Mutations in an antibody Fv against an archaeal amidotransferase domain

The target, an Asn/Gln amidotransferase domain-containing protein from the ANME-1 cluster archaeon GoMg4: MLLSASTRLHPQAIATVITENEAAVEDYQAGKKEALNFLGGQVMKHTRGRAEPKVVRTMLEERMRK

The starting Fv: VH: EVQLVESGPALVKPTQTLTLTCSFSGFSLSTDNIEISWIRQPPGKALEWLALIEINALGDYITYSSSLKTRLTISKDTSKSQVVLTMTNMDPVDTATYYCARLLDDVFKNYGGYDLWGRGTLVTVSS VL: QPVLTQPPSASGTPGQRVTISCSGSSSNIGLRGVSWYQQVPGTAPKLLIYGNNERPSGVPDRFSGSKSATSASLAISGLQSEDEADYYCAASDKKRPTELVFGGGTKLTVL

The predicted pose of the binder on its target:
């Protein structure tokens, strides 16, 4: 694997959280803005607190844009 | 070590608003996620989940029991390390021991469990 | 009408193995992790099992959990008199993953 573990962990964690938390993704897309905070919390748990919160927010927003 | 302590009135009259406080220690709000729920138990009856607040680095996430959500508000005071529950329009059927509890969440097991509970506070709703 | 159904009581003698059942649905027990709580009368609940079969630190290995598509089971081997308590299962539904539902509880008597 040529990429660093920290670089690969963030994109994979976000994809996993989106896949595993369909109800929260649907809530966010329906206008429940705080569902993003829940999804971000799941990403932080998957990365054991190593992910940067502002980056996580931006990536989640981008991935869930309707 | 993390500790939770509930506080609030022992007696409330019907129609009044109940305010309960969960005080916690041994947790850093700047570096850790914390999930706190309120759970109640009427005398001799089963446990009933009321509300959850998740406090994390992105912000707060709050959910309420579907059957009680119009009566419940949960909030935090980070400077005091407290979570506060209010429940409006109290009725004698709301007499219960009220607990706050911390979720031990394991994202790899699809759900954790409440591994830390306060001792509970009995709230009696009576004229 | 309870979402999670437990027998109201169970009993055993010291040294025996007892099981406590929890009946639910595929959308809660089938898809979500099950937790189990012990409550000695007059005290707060204590977590015994989470994630179907995981024991938190300090819980003896004679407590174990398992599940199928619609039900869960708590097993207590080597039954001891201090195991006399109420036992609750809990799970969420996939559609409301943060809303926890408790079973009605099972009173375990050690004879």
């Amino acid at each position: 694997m040529l990429l660093s573990a920290s670089t690969r962990l963030h994109p994979q964690a976000i994809a996993t959280v989106i896949t595993e938390n369909e109800a929260a993704v649907e809530d966010y897309q329906a206008g429940k803005k705080e569902a993003l905070n829940f999804l971000g919390g799941q990403v932080m748990k998957h990365t054991r607190g190593r992910a940067e919160p502002k980056v996580v927010r931006t990536m989640l927003e981008e991935r869930m844009r309707k | 070590e993390v500790q939770l302590v509930e506080s609030g009135p022992a007696l409330v009259k019907p129609t009044q608003t109940l305010t309960l406080t969960c005080s916690f220690s041994g947790f850093s709000l700047s570096t850790d996620n914390i999930e706190i729920s309120w759970i109640r138990q009427p005398p001799g009856k089963a446990l009933e989940w009321l509300a959850l607040i998740e406090i994390n680095a992105l912000g707060d996430y709050i959910t309420y029991s579907s059957s009680l959500k119009t009566r419940l508000t949960i909030s935090k005071d980070t400077s005091k390390s407290q979570v506060v529950l209010t429940m409006t329009n109290m009725d004698p059927v709301d007499t219960a021991t009220y607990y706050c509890a911390r979720l031990l969440d394991d994202v790899f097991k699809n759900y954790g469990g409440y591994d830390l509970w306060g001792r509970g506070t009995l709230v009696t709703v009576s004229s | 009408q309870p979402v999670l159904t437990q027998p109201p009581s169970a009993s055993g003698t010291p040294g025996q193995r007892v099981t406590i059942s929890c009946s639910g649905s595929s959308s809660n027990i089938g898809l979500r992790g099950v937790s189990w709580y012990q409550q000695v009368p007059g005290t707060a609940p204590k977590l015994l099992i989470y994630g179907n079969n995981e024991r938190p630190s300090g819980v003896p290995d004679r407590f174990s959990g398992s599940k199928s598509a619609t039900s869960a089971s708590l097993a207590i081997s080597g039954l001891q008199s201090e195991d006399e308590a109420d036992y609750y299962c809990a799970a969420s539904d996939k559609k409301r993953p943060t809303e926890l539902v408790f079973g009605g509880g099972t009173k375990l008597t050690v004879l």

The site was mostly helical, centred on the target's Glu34 to His46, with Pro53 and Arg57 on the following helix. CDR-H2 lay along Asn37, Phe38 and Gly41 and reached over to Pro53, while CDR-H1 and CDR-H3 converged on Lys45. Heavy- and light-chain residues carry the prefixes H: and L:, and target residues have none. Numbering runs sequentially along each chain and follows no antibody scheme. All structures and outcomes here were computed, and none was measured.

1. H:E35D shortened a CDR-H1 glutamate that formed a salt bridge with Lys45. Predicted binding dropped sharply, and the variant could not be placed reliably on the target. Aspartate keeps the charge but is a methylene shorter, so the carboxylate may have fallen short of the lysine. The starting Fv remained the working design.

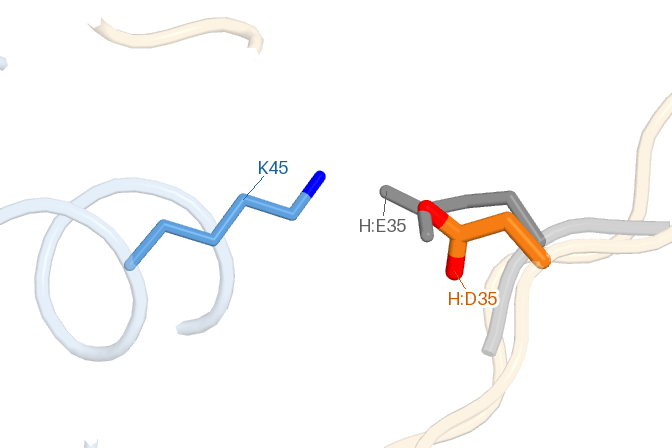
H:E35D near Lys45, overlaid on the earlier design's pose, with the old side chain gray, the new one orange and target residues blue. The close-ups each come from a single predicted structure, whose polar contacts are dashed; the text goes by what most predictions agree on, which may be fewer bonds.

2. H:G59N added a side chain to a CDR-H2 glycine that only grazed Asn37. The variant was predicted to bind far worse, with no dependable docking geometry, and was dropped. Glycine tolerates cramped spaces and unusual backbone angles, and either property could have mattered between H:Leu58 and H:Asp60, both of which hydrogen-bonded to the target.

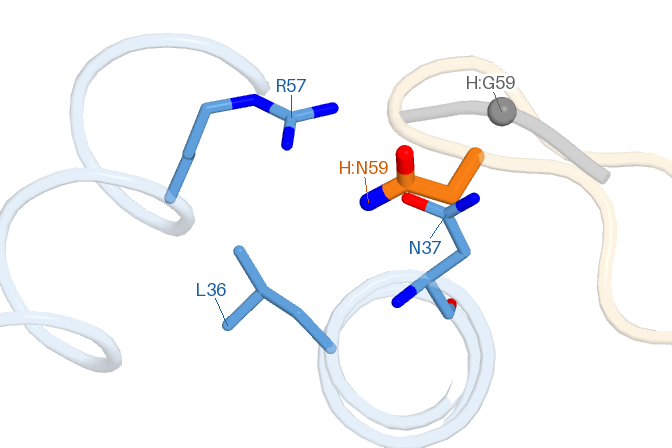
H:G59N overlaid on the earlier design's pose, with Leu36, Asn37 and Arg57.

3. H:D60V replaced an aspartate whose backbone hydrogen-bonded to Asn37. The mutation pushed predicted binding steeply downward, left the orientation uncertain and was not kept. A backbone bond can in principle survive a substitution, so the damage may have been indirect, with the β-branched valine disfavouring the loop shape that presented it.

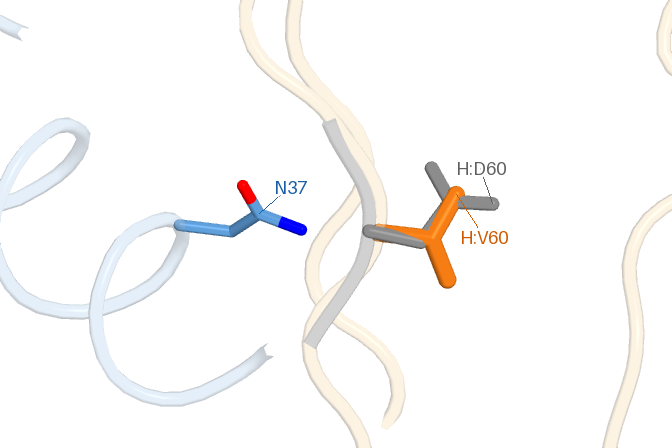
H:D60V beside Asn37, overlaid on the earlier design's pose.

4. H:Y61R exchanged a tyrosine that rested against Glu34, Ala35 and Phe38 for arginine. Modelled binding went down a long way, and no trustworthy complex emerged. Although Glu34 offered an opposite charge, a flexible cation was probably a poor substitute for a broad ring over alanine and phenylalanine. The tyrosine stayed.

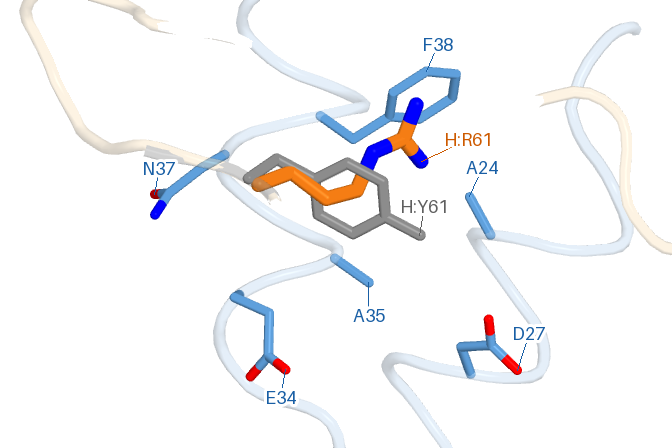
H:Y61R overlaid on the earlier design's pose, with target residues including Glu34, Ala35 and Phe38.

5. H:A57E put a glutamate in place of the small CDR-H2 residue touching Pro53. Expected binding fell heavily, again without a well-defined placement, and the alanine was retained. Proline's ring offers a carboxylate no partner, so the likely cost was pressing a long, charged group against a nonpolar patch.

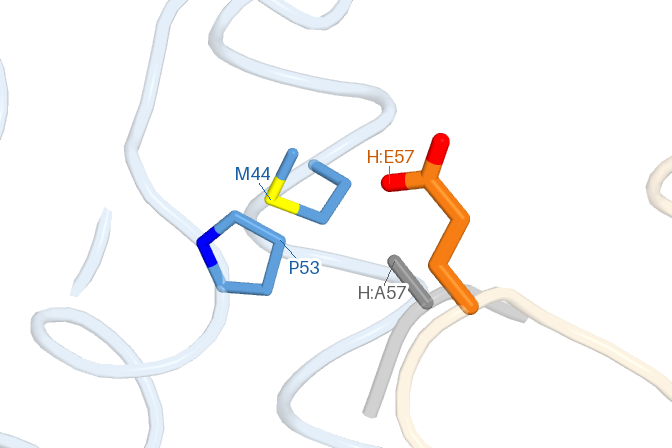
H:A57E with Met44 and Pro53.

6. L:K94L made a CDR-L3 lysine hydrophobic, at a position with no persistent target contact. The variant was computed to bind much worse, could not be docked with any certainty and was set aside. The contacts did not explain this, though losing a positive charge near the target's Glu22 may have contributed.

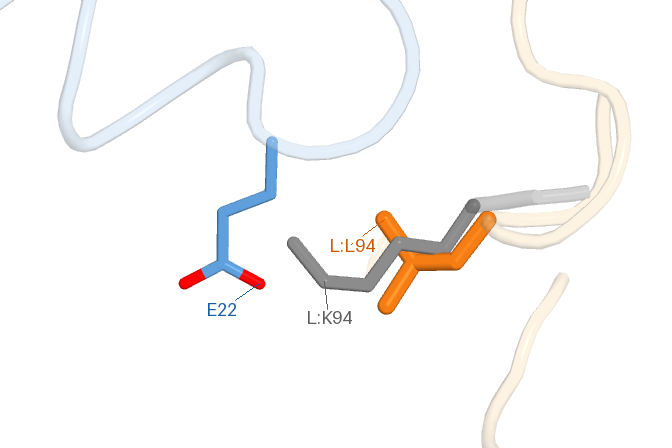
L:K94L and Glu22, with the variant overlaid on the earlier design's pose.

7. H:N33H and H:E35D were made together. H:Asn33 had hydrogen-bonded to the backbone of Gly41 and leaned on Lys45, the salt-bridge partner of H:Glu35. The pair drove predicted binding far downward and gave no reliable arrangement, so neither was kept. Since H:E35D alone had already done this, the histidine's own effect was unknown, beyond its not rescuing the aspartate.

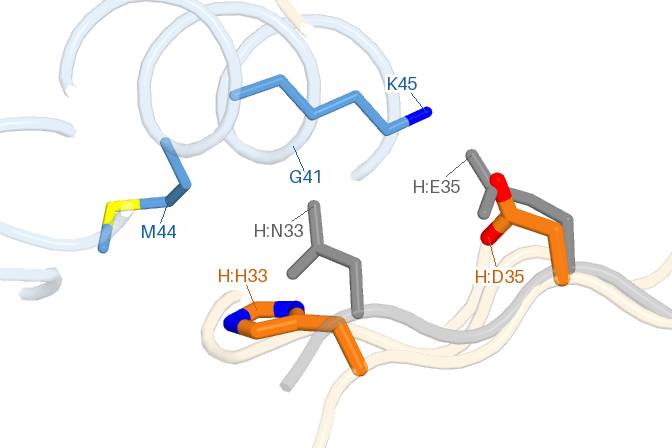
H:N33H and H:E35D overlaid on the earlier design's pose, with Gly41, Met44 and Lys45.

8. H:E54T trimmed a CDR-H2 glutamate that made only marginal contact with Phe38, Gly41 and Lys45. Predicted binding went up, and this became the working design. The threonine settled against Phe38, and the surrounding contacts shifted: H:Leu58 met Asn37, H:Tyr61 hydrogen-bonded to Asp27, and the backbone of framework residue H:Ile62 bonded to Lys32. In exchange, H:Asn56 lost its packing against Gly41, H:Ala57 left Pro53, and H:Leu58 left Met44. The glutamate had formed no salt bridge, and a compact, neutral side chain with a methyl group probably suited the aromatic neighbour better.

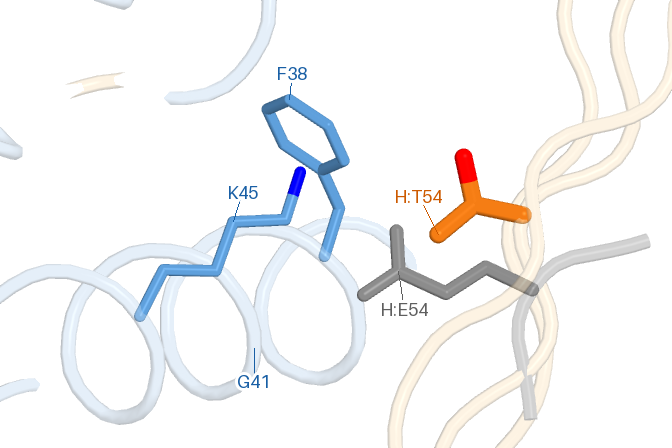
H:E54T with Phe38, Gly41 and Lys45.

9. H:V107P introduced proline at a CDR-H3 valine that lay against Lys45 and His46. Computed binding dropped steeply, and the mutation was rejected. The proline kept both contacts and even added a backbone hydrogen bond to His46, while H:Asn110 reached Glu20. However, H:Phe108 came off His46, and L:Lys95 lost both its contact with Glu22 and its salt bridge to Glu26. Proline's constrained backbone may have reshaped the loop, at a cost that outweighed the local gain.

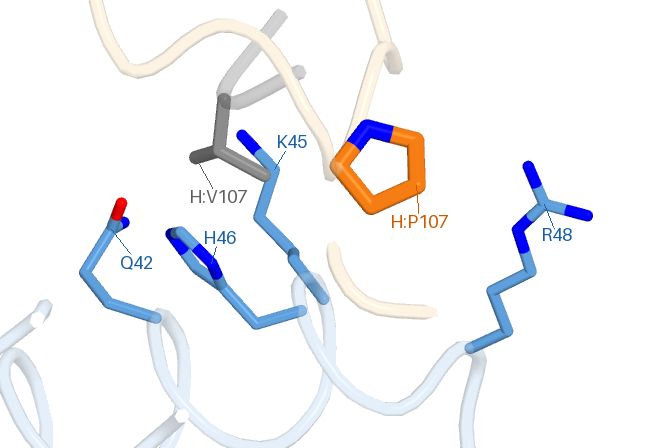
H:V107P with Gln42, Lys45, His46 and Arg48.

10. H:A57V enlarged the alanine that no longer held steady contact with the target in the working design. The variant was predicted to bind better and was carried forward alongside H:E54T. Valine restored the contact with Pro53, presumably because its extra methyl groups spanned the gap. Together with the earlier glutamate result, this suggested that added size was useful here when it was modest and nonpolar.

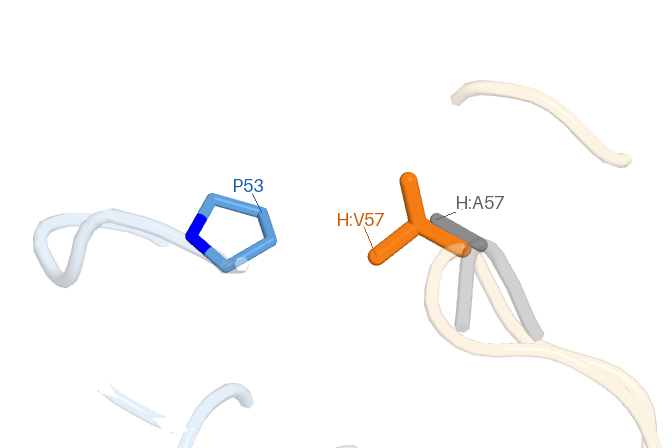
H:A57V beside Pro53.

11. H:N110G and L:L31A removed an asparagine that brushed Glu20 and a CDR-L1 leucine with no consistent target contact. Together they pushed modelled binding downward and were discarded. Neither new residue engaged the target, and L:Lys95 lost its contact with Ala23. The old side chains may have supported neighbouring loops, but the two effects could not be separated.

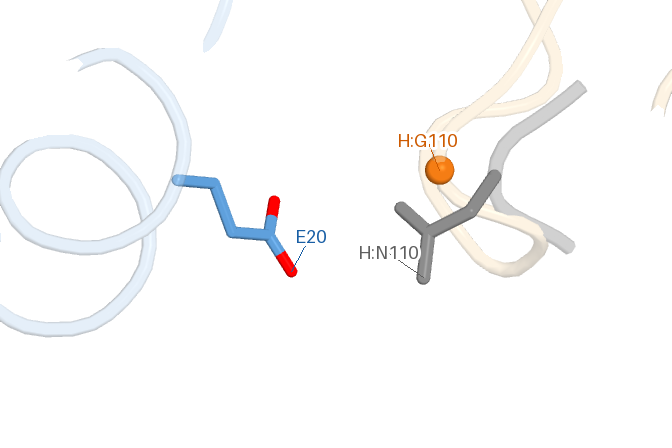
H:N110G and Glu20.

12. H:F108A took away a CDR-H3 ring that lay against His46 and Arg48. Expected binding went down markedly, so the working design was unchanged. Alanine made only glancing contact with Arg48, and the losses spread: H:Leu58 parted from Asn37, H:Asp105 lost a hydrogen bond to Gln42, and L:Lys95 lost its backbone bond with Ala23. Cutting the side chain back this far may have loosened CDR-H3 and altered the seating of the whole Fv.

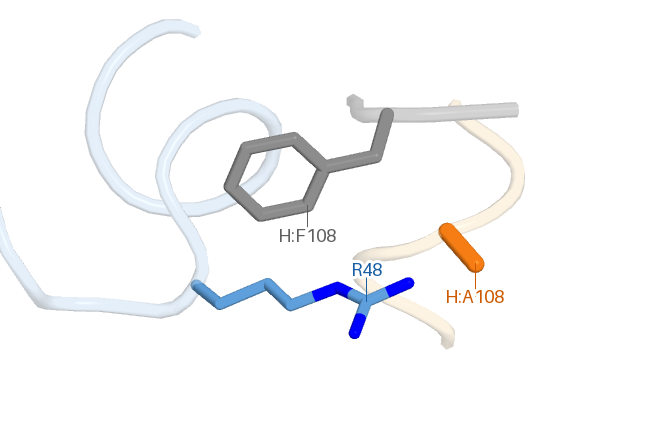
H:F108A and Arg48, with the previous binder overlaid on the new pose.

13. H:N33L and H:G59S changed the asparagine that engaged Gly41 and Lys45 and the glycine that skimmed Asn37. Predicted binding fell drastically, no credible binding mode was found, and both were dropped. Leucine cannot make a side-chain hydrogen bond to the Gly41 backbone, and serine altered a position where asparagine had already fared badly. Either could have been responsible.

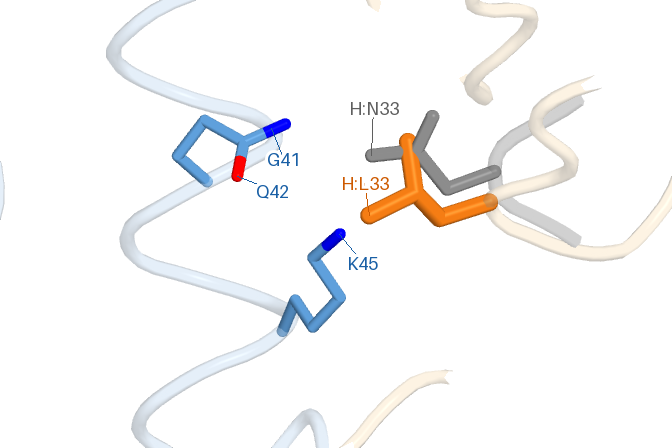
H:N33L with Gly41, Gln42 and Lys45.

14. H:L58F and H:F108V added a ring in CDR-H2 and removed one in CDR-H3. H:Leu58 had touched Asn37, Gly40, Pro53 and Arg57, with a backbone hydrogen bond to Arg57, and H:Phe108 had touched His46 and Arg48. The variant was predicted to bind better and became the working design. H:Phe58 gave up the hydrogen bond but kept the leucine's packing partners and added Gly41, Met44 and Val56. H:Val108 made no lasting contact. The glycines leave room on the helix surface for a flat ring, which makes H:Phe58 a plausible source of the gain, but neither mutation was tested alone. A ring at H:108 was evidently dispensable in this combination, perhaps because valine supported the loop better than alanine had.

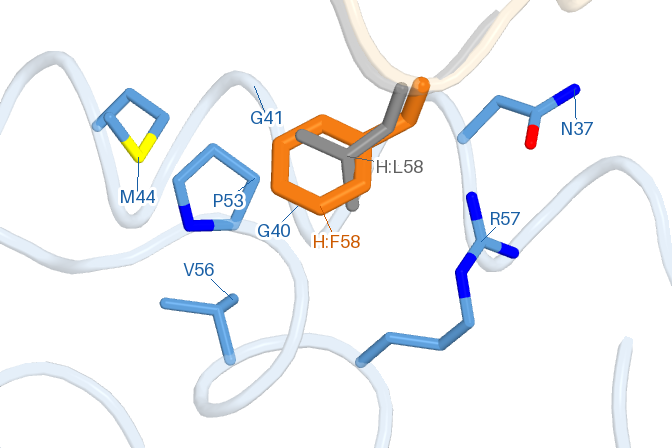
H:L58F with Asn37, Gly40, Gly41, Met44, Pro53, Val56 and Arg57.

15. L:P97Y placed a tyrosine at a CDR-L3 proline that lightly touched Glu20 and Asn21. It moved computed binding downward and was not adopted. The tyrosine contacted Ala24 and Phe38 and hydrogen-bonded to Asp27, but H:Tyr61 lost its own bond to Asp27, H:Thr54 left Phe38, and H:Asn33 lost its bond to Gly41. The new ring seems to have competed for surface that the heavy chain already used.

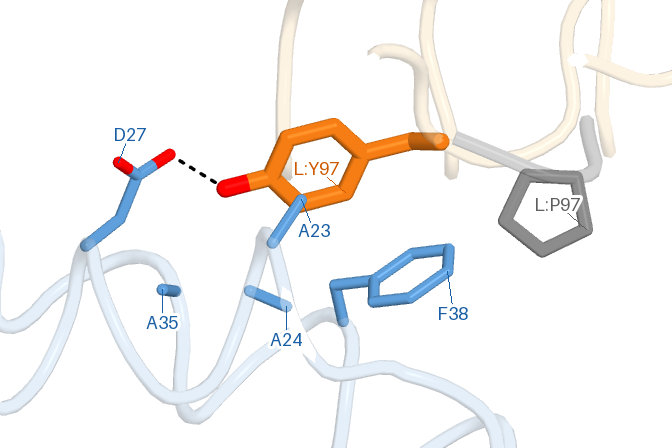
L:P97Y with target residues including Ala24, Asp27 and Phe38, and the previous binder overlaid on the new pose.

16. H:V107P was tried again, now next to H:Val108, with H:Val107 still resting on Lys45 and His46. Predicted binding went down, though less severely than before, and the valine stayed. This time the proline contacted Arg48 instead. H:Asn110 gained a hydrogen bond to Glu20 and L:Lys94 a salt bridge to Glu22, but H:Asn33 lost both Gly41 and Lys45, and L:Lys95 came off Glu22. In both backgrounds, proline appeared to trade established contacts for less useful ones.

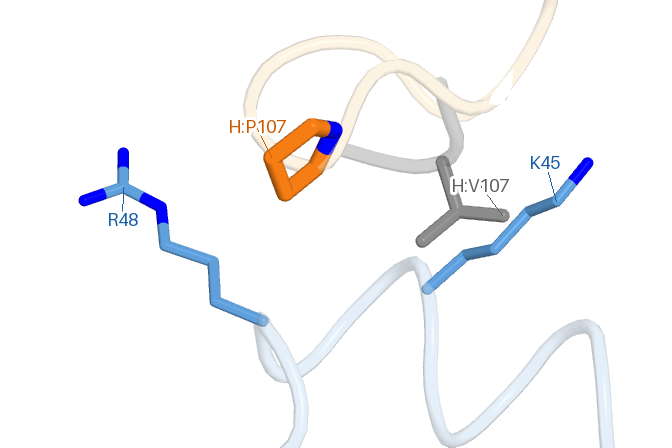
H:V107P with Lys45 and Arg48, and the previous binder overlaid on the new pose.

17. H:G59R put a long cation at the glycine on the fringe of Asn37. Modelled binding dropped substantially, and the glycine was kept. Arginine touched Asn37 no more firmly, while H:Val107 lost Lys45 and L:Lys95 lost Glu22. Every variant that replaced this glycine fared far worse, consistent with a loop that needed its backbone freedom.

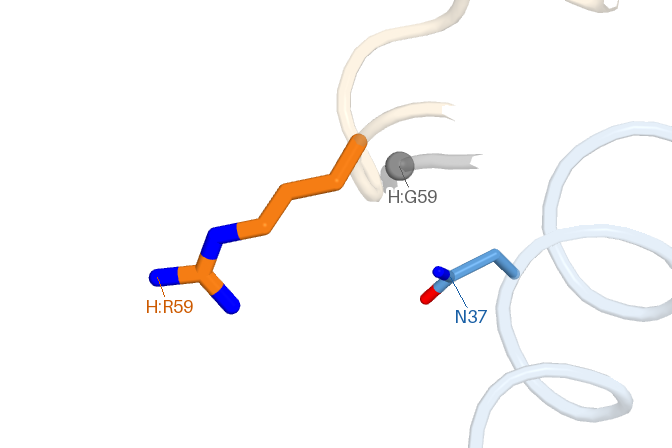
H:G59R beside Asn37.

The best design overall came from variant 14 and carried H:E54T, H:A57V, H:L58F and H:F108V. It was predicted to bind far better than the starting Fv, through a confidently modelled interface.

Its sequence: VH: EVQLVESGPALVKPTQTLTLTCSFSGFSLSTDNIEISWIRQPPGKALEWLALITINVFGDYITYSSSLKTRLTISKDTSKSQVVLTMTNMDPVDTATYYCARLLDDVVKNYGGYDLWGRGTLVTVSS VL: QPVLTQPPSASGTPGQRVTISCSGSSSNIGLRGVSWYQQVPGTAPKLLIYGNNERPSGVPDRFSGSKSATSASLAISGLQSEDEADYYCAASDKKRPTELVFGGGTKLTVL

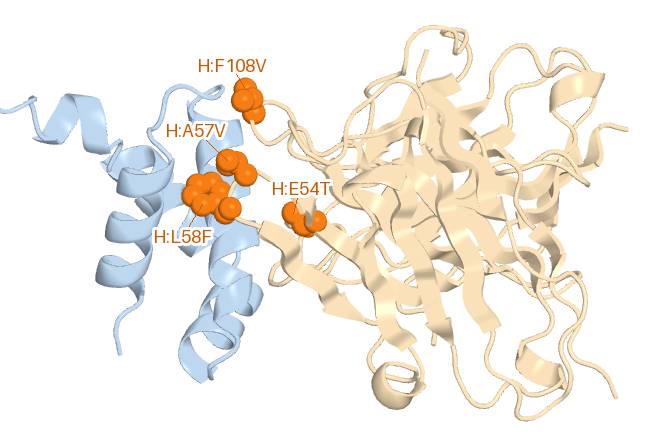
The final complex, with the target pale blue, the binder pale orange and side chains that differ from the start shown as orange spheres.

For this target, the predictions favoured a nonpolar CDR-H2 surface flanked by polar anchors. The best design had an aromatic ring at H:58 over Gly40, Gly41, Met44, Pro53 and Val56, a small neutral residue at H:54 against Phe38, and tyrosine at H:61 covering Phe38 and bonding to Asp27. Valine was favoured at H:57, although its Pro53 contact did not persist in the final model. Lys45 was held by a full-length glutamate at H:35 and by H:Asp105, with H:Asn33 and H:Val107 alongside. H:Asn56 and H:Asp60 hydrogen-bonded to Asn37, and L:Lys95 and L:Arg96 paired with Glu26 and Asp27, though H:56, H:105, L:95 and L:96 were never varied.

The predictions argued against shortening H:Glu35, replacing H:Gly59, or putting glutamate at H:57, valine at H:60 or arginine at H:61. They also disfavoured proline at H:107, alanine at H:108, leucine at L:94 and a bulky ring at L:97. New contacts tended not to help when they came at the expense of the existing hold on Phe38, Gly41 and Lys45, or of the light chain's grip around Glu22.